A 73-residue minibinder on a cofactor-biosynthesis domain

The target is a dinitrogenase iron-molybdenum cofactor biosynthesis domain-containing protein from an unclassified member of the Planctomycetota. Every structure here is a computer model, and every outcome is a prediction scored from such models, not a measurement.

Target sequence: MNPNDGRRRIALPLTGGRLAEHFGRCEQFVIYQTDPERGSVGPCEMVAAPPHQPGMLPGWLAEKGVDVIIARGMGPRAVREFESRGIEVVVGATDDHANTIILSYLSGDLASGGNVCDH
Starting binder sequence: MDYKEFFSKEFPKMSNAERIEASKELVKSGMTREEVKAGFRILLAQEPKADAVEVEQWNRFMRLIDERDAAAQ

The two are predicted to dock like this:
Amino acid sequence: MNPNDGRRRIALPLTGGRLAEHFGRCEQFVIYQTDPERGSVGPCEMVAAPPHQPGMLPGWLAEKGVDVIIARGMGPRAVREFESRGIEVVVGATDDHANTIILSYLSGDLASGGNVCDH
Amino acid sequence: MDYKEFFSKEFPKMSNAERIEASKELVKSGMTREEVKAGFRILLAQEPKADAVEVEQWNRFMRLIDERDAAAQ
Repeated sequence: MNPNDGRRRIALPLTGGRLAEHFGRCEQFVIYQTDPERGSVGPCEMVAAPPHQPGMLPGWLAEKGVDVIIARGMGPRAVREFESRGIEVVVGATDDHANTIILSYLSGDLASGGNVCDH
Repeated sequence: MDYKEFFSKEFPKMSNAERIEASKELVKSGMTREEVKAGFRILLAQEPKADAVEVEQWNRFMRLIDERDAAAQ
């Protein structure tokens, strides 16, 4: 049985309180706890990013129980690294505000492609 | 009620108290989760909002739907 049944933890990389331009150069992550069947958003958690972010993040986020990372963009090697740790990658977020992005994801606007290619 | 016009024109102008009452009325009249999702896609396309306020409003709709559906069983 998957211990995350019915809930998903979704991480967004932030700099200056806004979505970071690059996931590997962010100051912190906000992590939302969500219930996809009910559509609800539980409390969020702000976590400081580790000092040497490139290469460390997939394992570090996996240890925090993150199921999904939403970023502006991500290269294919990084996507494979996250996916190898069981973290789904969603790219193509165009808004800066985490609340807007999480609701765009949950409303189906951002997740509708599921396969939005990086530029 | 036309949910498209409501979320594009009326809801953004409402006070918090007015939004609470409107959400209760909409859910009581049969609003579905898919209609909430569609309405928020319209609302979010207009302006970014402060994180806490938007999530609370979304959660209110979803909680009210949960409560309505539980009471109907």

The surface that the binder covers has three parts: a helix running from N99 to S107, with the greasy L103 and L106 among polar neighbors; a strand edge at Y32 and G39 to V41; and loops carrying charge at E37, R38, D95 and D109. The binder meets it mainly with helices 3 and 4 and the loop between them. Each candidate below changes one binder residue in the working design, the best version so far.

1. Judge the K to I variant at position 37: does binding to the target drop? K37 sits in helix 3.
Result: Yes, it is predicted to drop sharply, and the working design is unchanged. K37 rests against the target's S107. With I37, the model no longer settles on a trustworthy placement of the binder. A likely reason is that a greasy side chain suits this polar neighbor less well than a charged one.

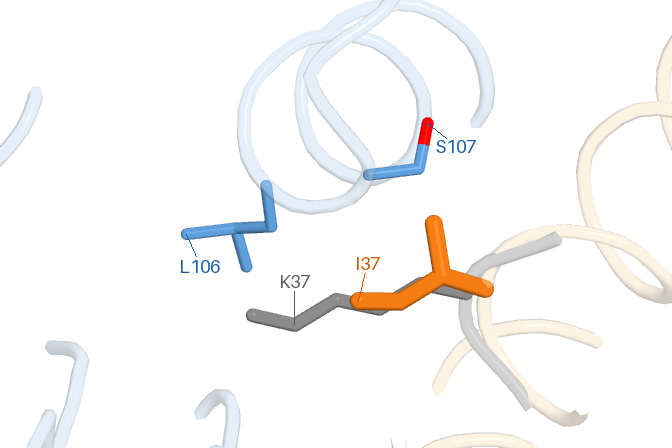
K to I at position 37 beside the target's L106 and S107, with the old side chain gray, the new one orange and the target's residues blue. These views use one predicted model apiece and draw its polar contacts as dashes; some don't hold up in repeat predictions, and the text doesn't count them.

2. Does L to W at position 44 improve binding, or is it a liability? This mutation is also in helix 3.
Result: It's a liability, with binding predicted to be far worse, so the mutation is dropped. L44 lies against the target's L103, a greasy pair. W44 leaves the computed complex without a dependable arrangement, perhaps because its side chain is too bulky for the space.

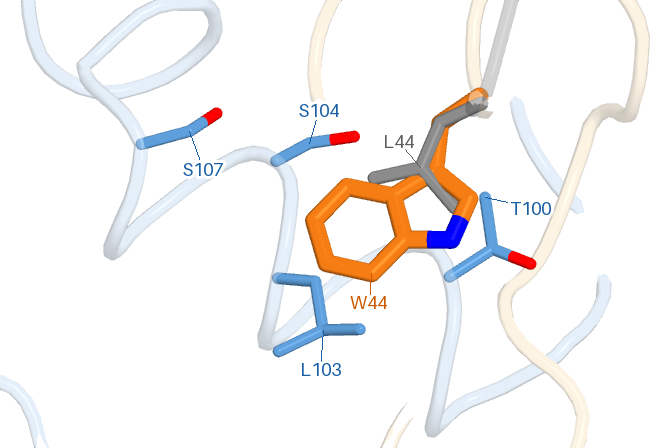
L to W at position 44, the variant laid onto the earlier design's pose, with the target's T100, L103, S104 and S107.

3. Does W to S at position 58 impair binding of this binder to the target? W58 is in helix 4.
Result: Yes, binding is predicted to be badly impaired, and W58 stays. It touches the target's G39, L103, L106 and S107, and its side chain hydrogen-bonds to the backbone of G39. With S58, no reliable interface is modelled. The small, polar serine probably cannot replace so much aromatic surface.

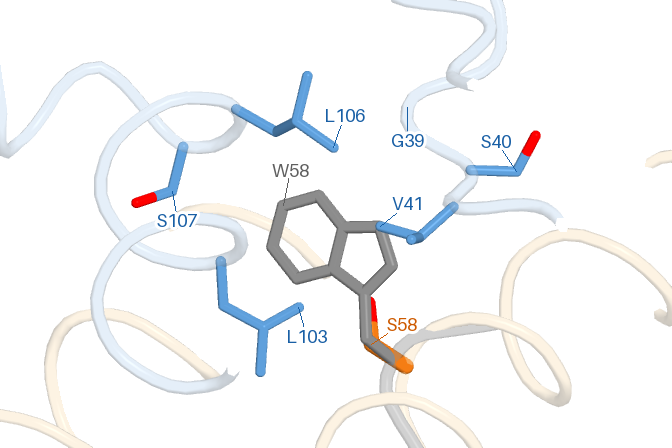
W to S at position 58 with the target's G39, S40, V41, L103, L106 and S107.

4. Judge the K to E variant at position 37: does binding to the target drop?
Result: Yes, a steep drop is predicted, and K37 is kept. The contact with the target's S107 is lost along with any well-defined pose. This mutation reverses the charge, whereas isoleucine removes it; losing the positive charge is common to both failures and may be what matters.

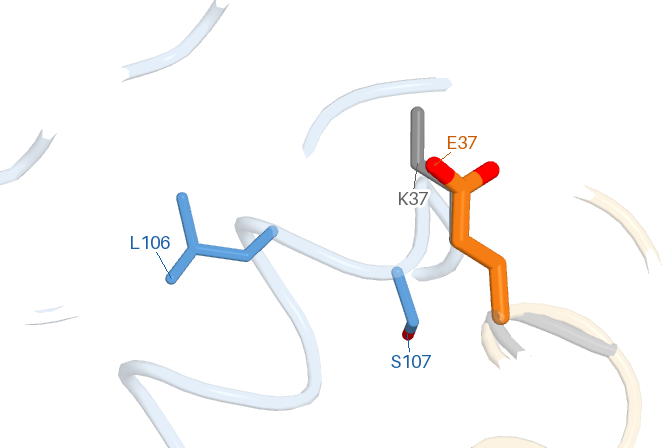
K to E at position 37, the variant laid onto the earlier design's pose, with the target's L106 and S107.

5. Does L to F at position 44 improve binding, or is it a liability?
Result: It's a liability: binding is predicted to be worse, though not as drastically as with tryptophan, and L44 remains. F44 still touches the target's L103, so the listed contact alone doesn't explain the loss. Both larger aromatic side chains do worse than leucine, which suggests limited room.

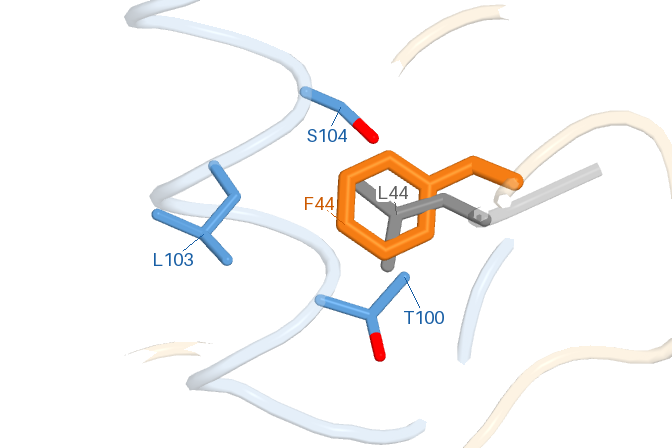
L to F at position 44 with the target's T100, L103 and S104.

6. Does D to I at position 51 impair binding of this binder to the target? D51 is in the loop between helices 3 and 4.
Result: No; binding is predicted to stay about the same, and the mutation is not carried forward. D51 touches the target's N99 and hydrogen-bonds to it through its own backbone. I51 keeps no lasting contact with the target. The contact at N99 therefore seems to contribute little.

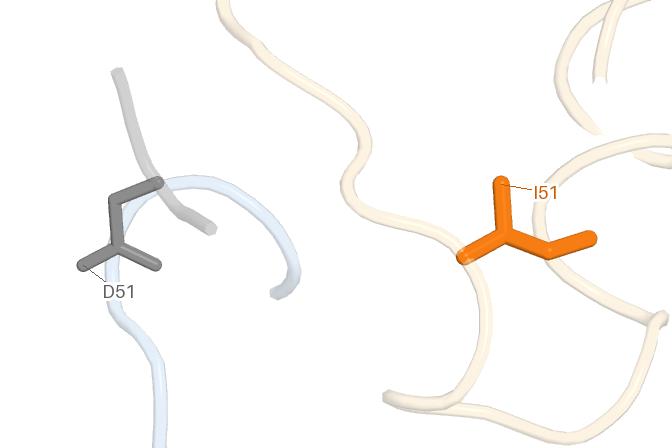
D to I at position 51, the old binder laid onto the new pose, with no target residue close enough to be drawn.

7. Judge the V to I variant at position 55: does binding to the target drop? V55 is in helix 4.
Result: No, it is predicted to climb, and I55 joins the working design. Both side chains touch the target's V41, N99 and L103, while F40 loses its contact with L103 in this model. Isoleucine is slightly larger and just as greasy, so it probably fills this spot more fully.

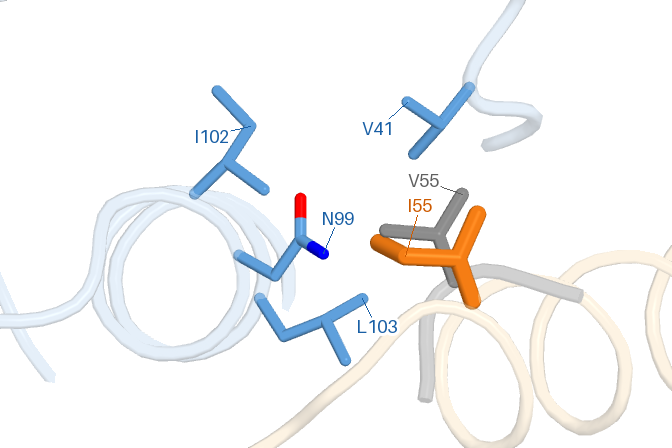
V to I at position 55 with the target's V41, N99, I102 and L103.

8. Does D to N at position 51 improve binding, or is it a liability?
Result: Neither; it's predicted to be about neutral, and D51 stays. In the current working design D51 only grazes the target's N99, and N51 does the same. Removing the negative charge changes little, in keeping with the isoleucine result at this position.

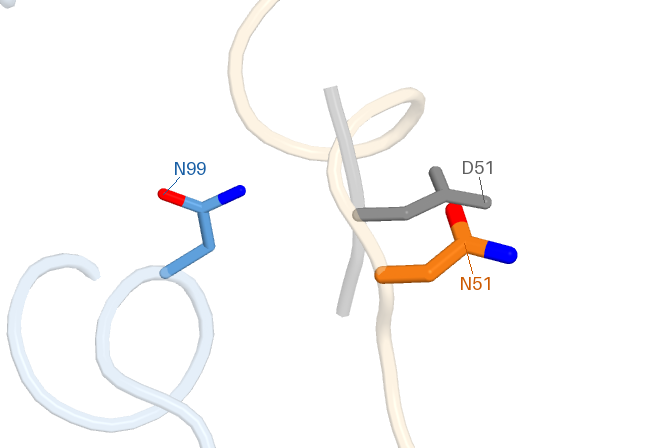
D to N at position 51 with the target's N99.

9. Does D to W at position 66 impair binding of this binder to the target? D66 is in helix 4.
Result: No, it is predicted to improve binding, and W66 is carried forward. D66 forms a salt bridge with the target's R38. W66 gives that up but still lies against R38, and the binder's R33 gains hydrogen bonds to the backbone of the target's P36 and E37. A broad aromatic side chain can cover an arginine well, which may outweigh the lost charge pair.

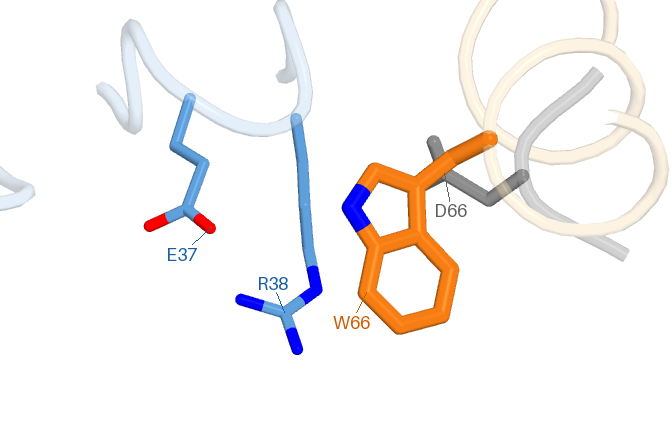
D to W at position 66 with the target's E37 and R38.

10. Judge the L to V variant at position 44: does binding to the target drop?
Result: No, it is predicted to rise, and V44 enters the working design. L44 touches the target's L103 and S104; V44 touches S104 and D109 instead. Nearby, K49 gains a salt bridge with the target's D95 and R41 reaches G108, while P48 and A50 lose contacts with T100 and N99. The smaller side chain may ease crowding, which also fits the poorer results with phenylalanine and tryptophan.

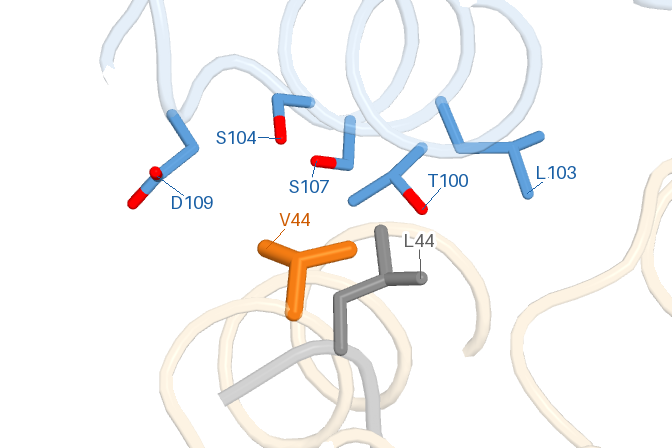
L to V at position 44 with the target's T100, L103, S104, S107 and D109.

11. Does F to R at position 40 improve binding, or is it a liability? F40 is in helix 3.
Result: It's a liability, with binding predicted to be far worse, and F40 stays. R40 keeps contact with the target's L103 and adds hydrogen bonds to S104 and to the backbone of T100. R41 also gains a salt bridge with D109, but loses its contacts with S107 and G108. The new polar bonds evidently don't compensate; placing a charge against a greasy leucine is a plausible cost.

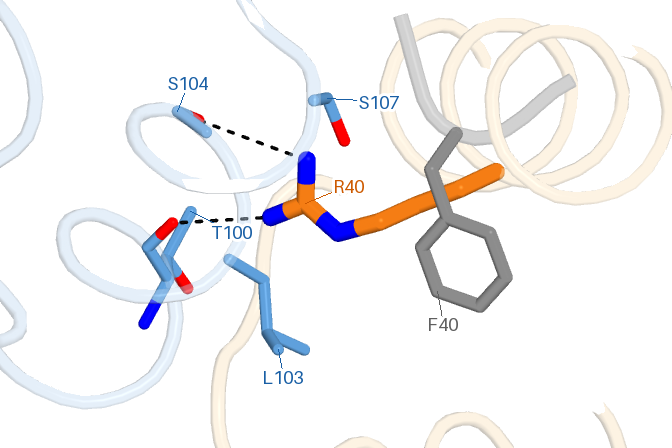
F to R at position 40 with the target's T100, L103, S104 and S107.

12. Does W to D at position 66 impair binding of this binder to the target?
Result: Yes, binding is predicted to be impaired, so W66 is retained. D66 restores the salt bridge with the target's R38 but loses contact with E37. R33 also gives up its hydrogen bonds to the backbone of P36 and E37, bonding to that of R38 instead, close to a like charge. This reversal agrees with the earlier gain: aromatic surface appears to serve better here than a negative charge.

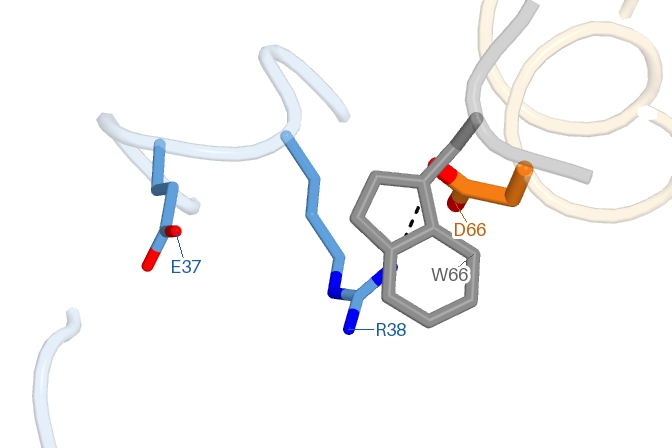
W to D at position 66 with the target's E37 and R38.

13. Judge the M to E variant at position 62: does binding to the target drop? M62 is in helix 4.
Result: Yes, a severe drop is predicted, and M62 is kept. M62 sits against the target's G39; with E62 the model finds no convincing way to dock the binder. A charged side chain is probably costlier than methionine to hold against this surface.

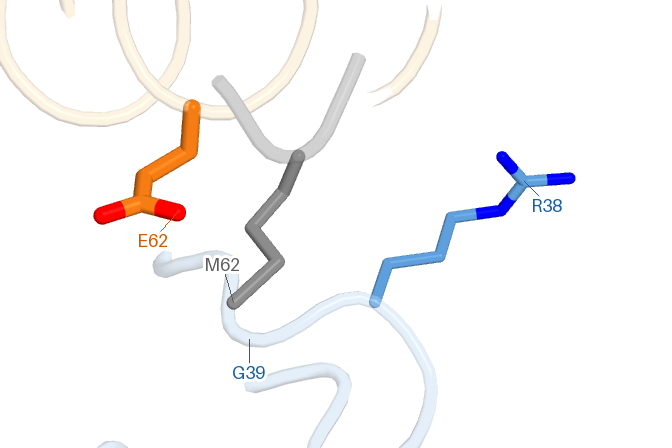
M to E at position 62 with the target's R38 and G39.

14. Does F to E at position 40 improve binding, or is it a liability?
Result: It's a liability, and a large one by prediction, so the working design stands. The contact between F40 and the target's L103 disappears, together with any credible pose. Arginine and glutamate carry opposite charges, yet both fail here, so the likely problem is replacing a greasy ring with a charge of either sign.

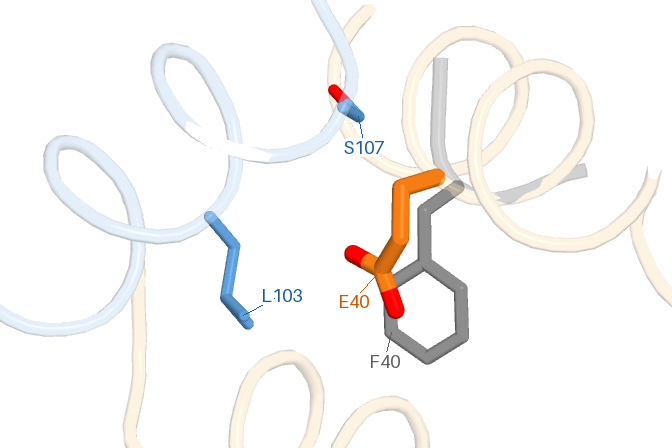
F to E at position 40, the variant laid onto the earlier design's pose, with the target's L103 and S107.

15. Does V to Y at position 53 impair binding of this binder to the target? V53 is in the loop before helix 4.
Result: Yes, binding is predicted to be impaired, and V53 stays. V53 touches the target's T100, but Y53 holds no lasting contact. R41 also loses G108, and V44 loses S104 and D109. The much larger side chain may not fit without shifting its surroundings.

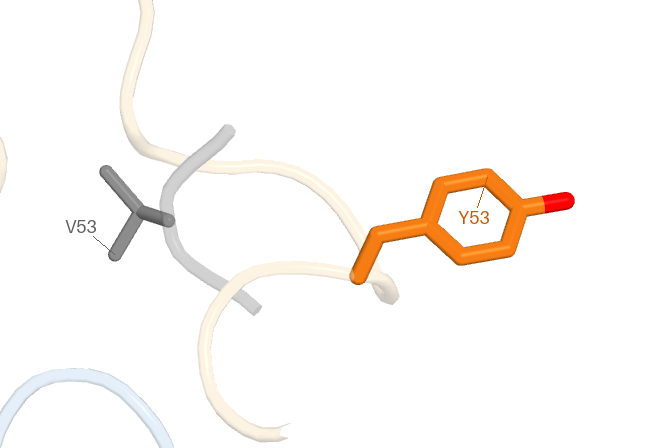
V to Y at position 53, the old binder laid onto the new pose, with no target residue close enough to be drawn.

16. Judge the K to Q variant at position 37: does binding to the target drop?
Result: Yes, it is predicted to drop, though less severely than with isoleucine or glutamate, and K37 remains. Q37 keeps contact with the target's S107 and even gains a hydrogen bond to the backbone of L106, while V44 picks up L103. The contacts don't explain the loss. Like the other two replacements, glutamine lacks lysine's positive charge.

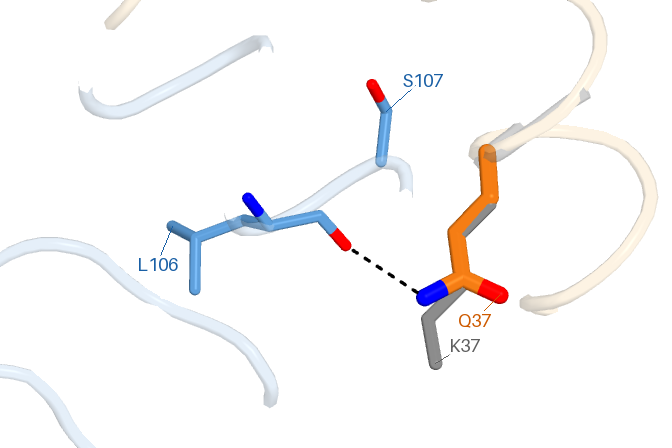
K to Q at position 37 with the target's L106 and S107.

17. Does N to E at position 59 improve binding, or is it a liability? N59 is in helix 4.
Result: It's a liability: binding is predicted to be worse, and N59 is kept. E59 preserves the contacts with the target's S40 and V41 and the hydrogen bond to the backbone of V41. Elsewhere, R33 loses its bond to P36 and I55 loses Y32. The added negative charge may be unwelcome, but the contacts at this position don't show why.

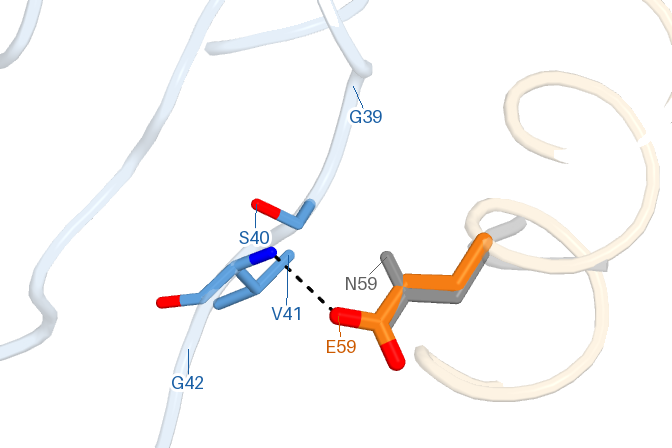
N to E at position 59 with the target's G39, S40, V41 and G42.

18. Does R to T at position 41 impair binding of this binder to the target? R41 is in helix 3.
Result: Yes, binding is predicted to be impaired, so R41 stays. R41 touches the target's S107, G108 and D109 and hydrogen-bonds to the backbone of S107. T41 loses that bond and G108, leaving only faint contact with S107 and D109. Threonine is probably too short to do arginine's job.

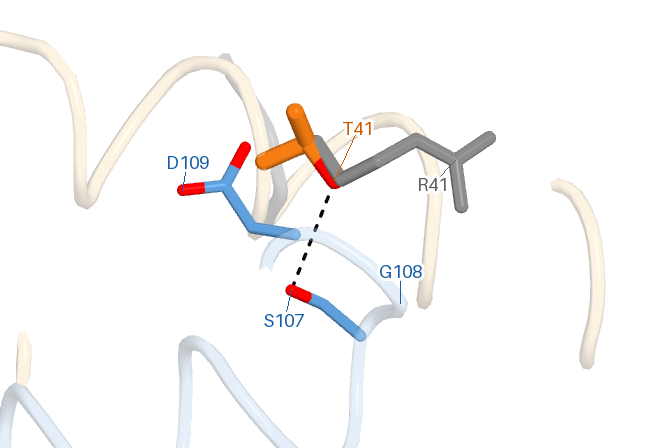
R to T at position 41 with the target's S107, G108 and D109.

19. Judge the K to E variant at position 49: does binding to the target drop? K49 is in the loop after helix 3.
Result: Yes, it is predicted to drop sharply, and K49 is retained. K49 forms a salt bridge with the target's D95 and touches T100. E49 loses both and meets H97 instead, while R41 and V44 each lose a contact. A negative charge would be expected to repel D95 rather than attract it.

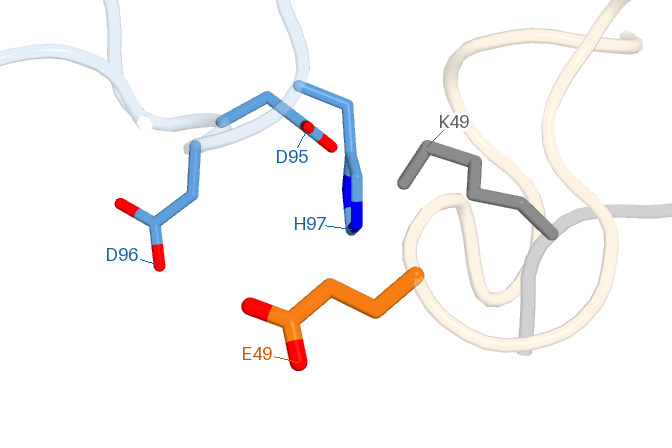
K to E at position 49, the old binder laid onto the new pose, with the target's D95, D96 and H97.

The best design overall is the working design with I55, W66 and V44, predicted to bind far better than the starting binder.

Final binder sequence: MDYKEFFSKEFPKMSNAERIEASKELVKSGMTREEVKAGFRILVAQEPKADAVEIEQWNRFMRLIWERDAAAQ

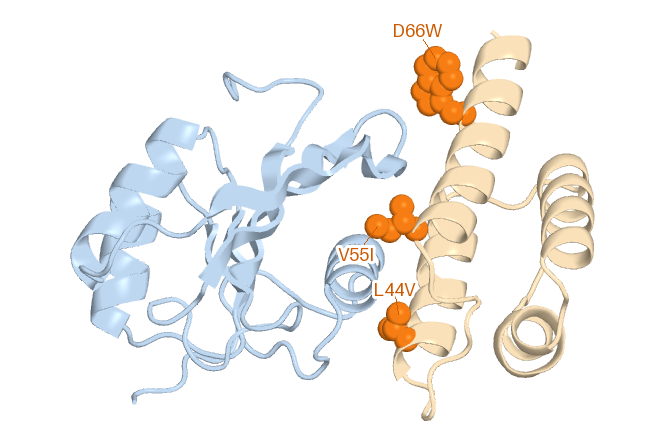
The whole final complex, with the target pale blue, the binder pale orange and the side chains that differ from the start shown as orange spheres.

What does this target want from a binder? Along its helix, the predictions favor greasy surface of the right size: phenylalanine at 40, isoleucine at 55 and tryptophan at 58, with compact valine at 44 rather than anything larger. At the strand edge and the loop beside it, they favor uncharged M62 and N59, and aromatic W66 over aspartate. Near the acidic loops, they favor K49 facing D95 and a long R41 reaching S107 to D109. K37 also outperforms every replacement tried, though its contacts don't fully say why. Position 51 looks tolerant, and V53 is better left small than made into tyrosine. The things to avoid are charges at 40 or 62, bulk at 44, and a negative charge at 49. An added hydrogen bond is no guarantee of a gain, as positions 37 and 40 both show.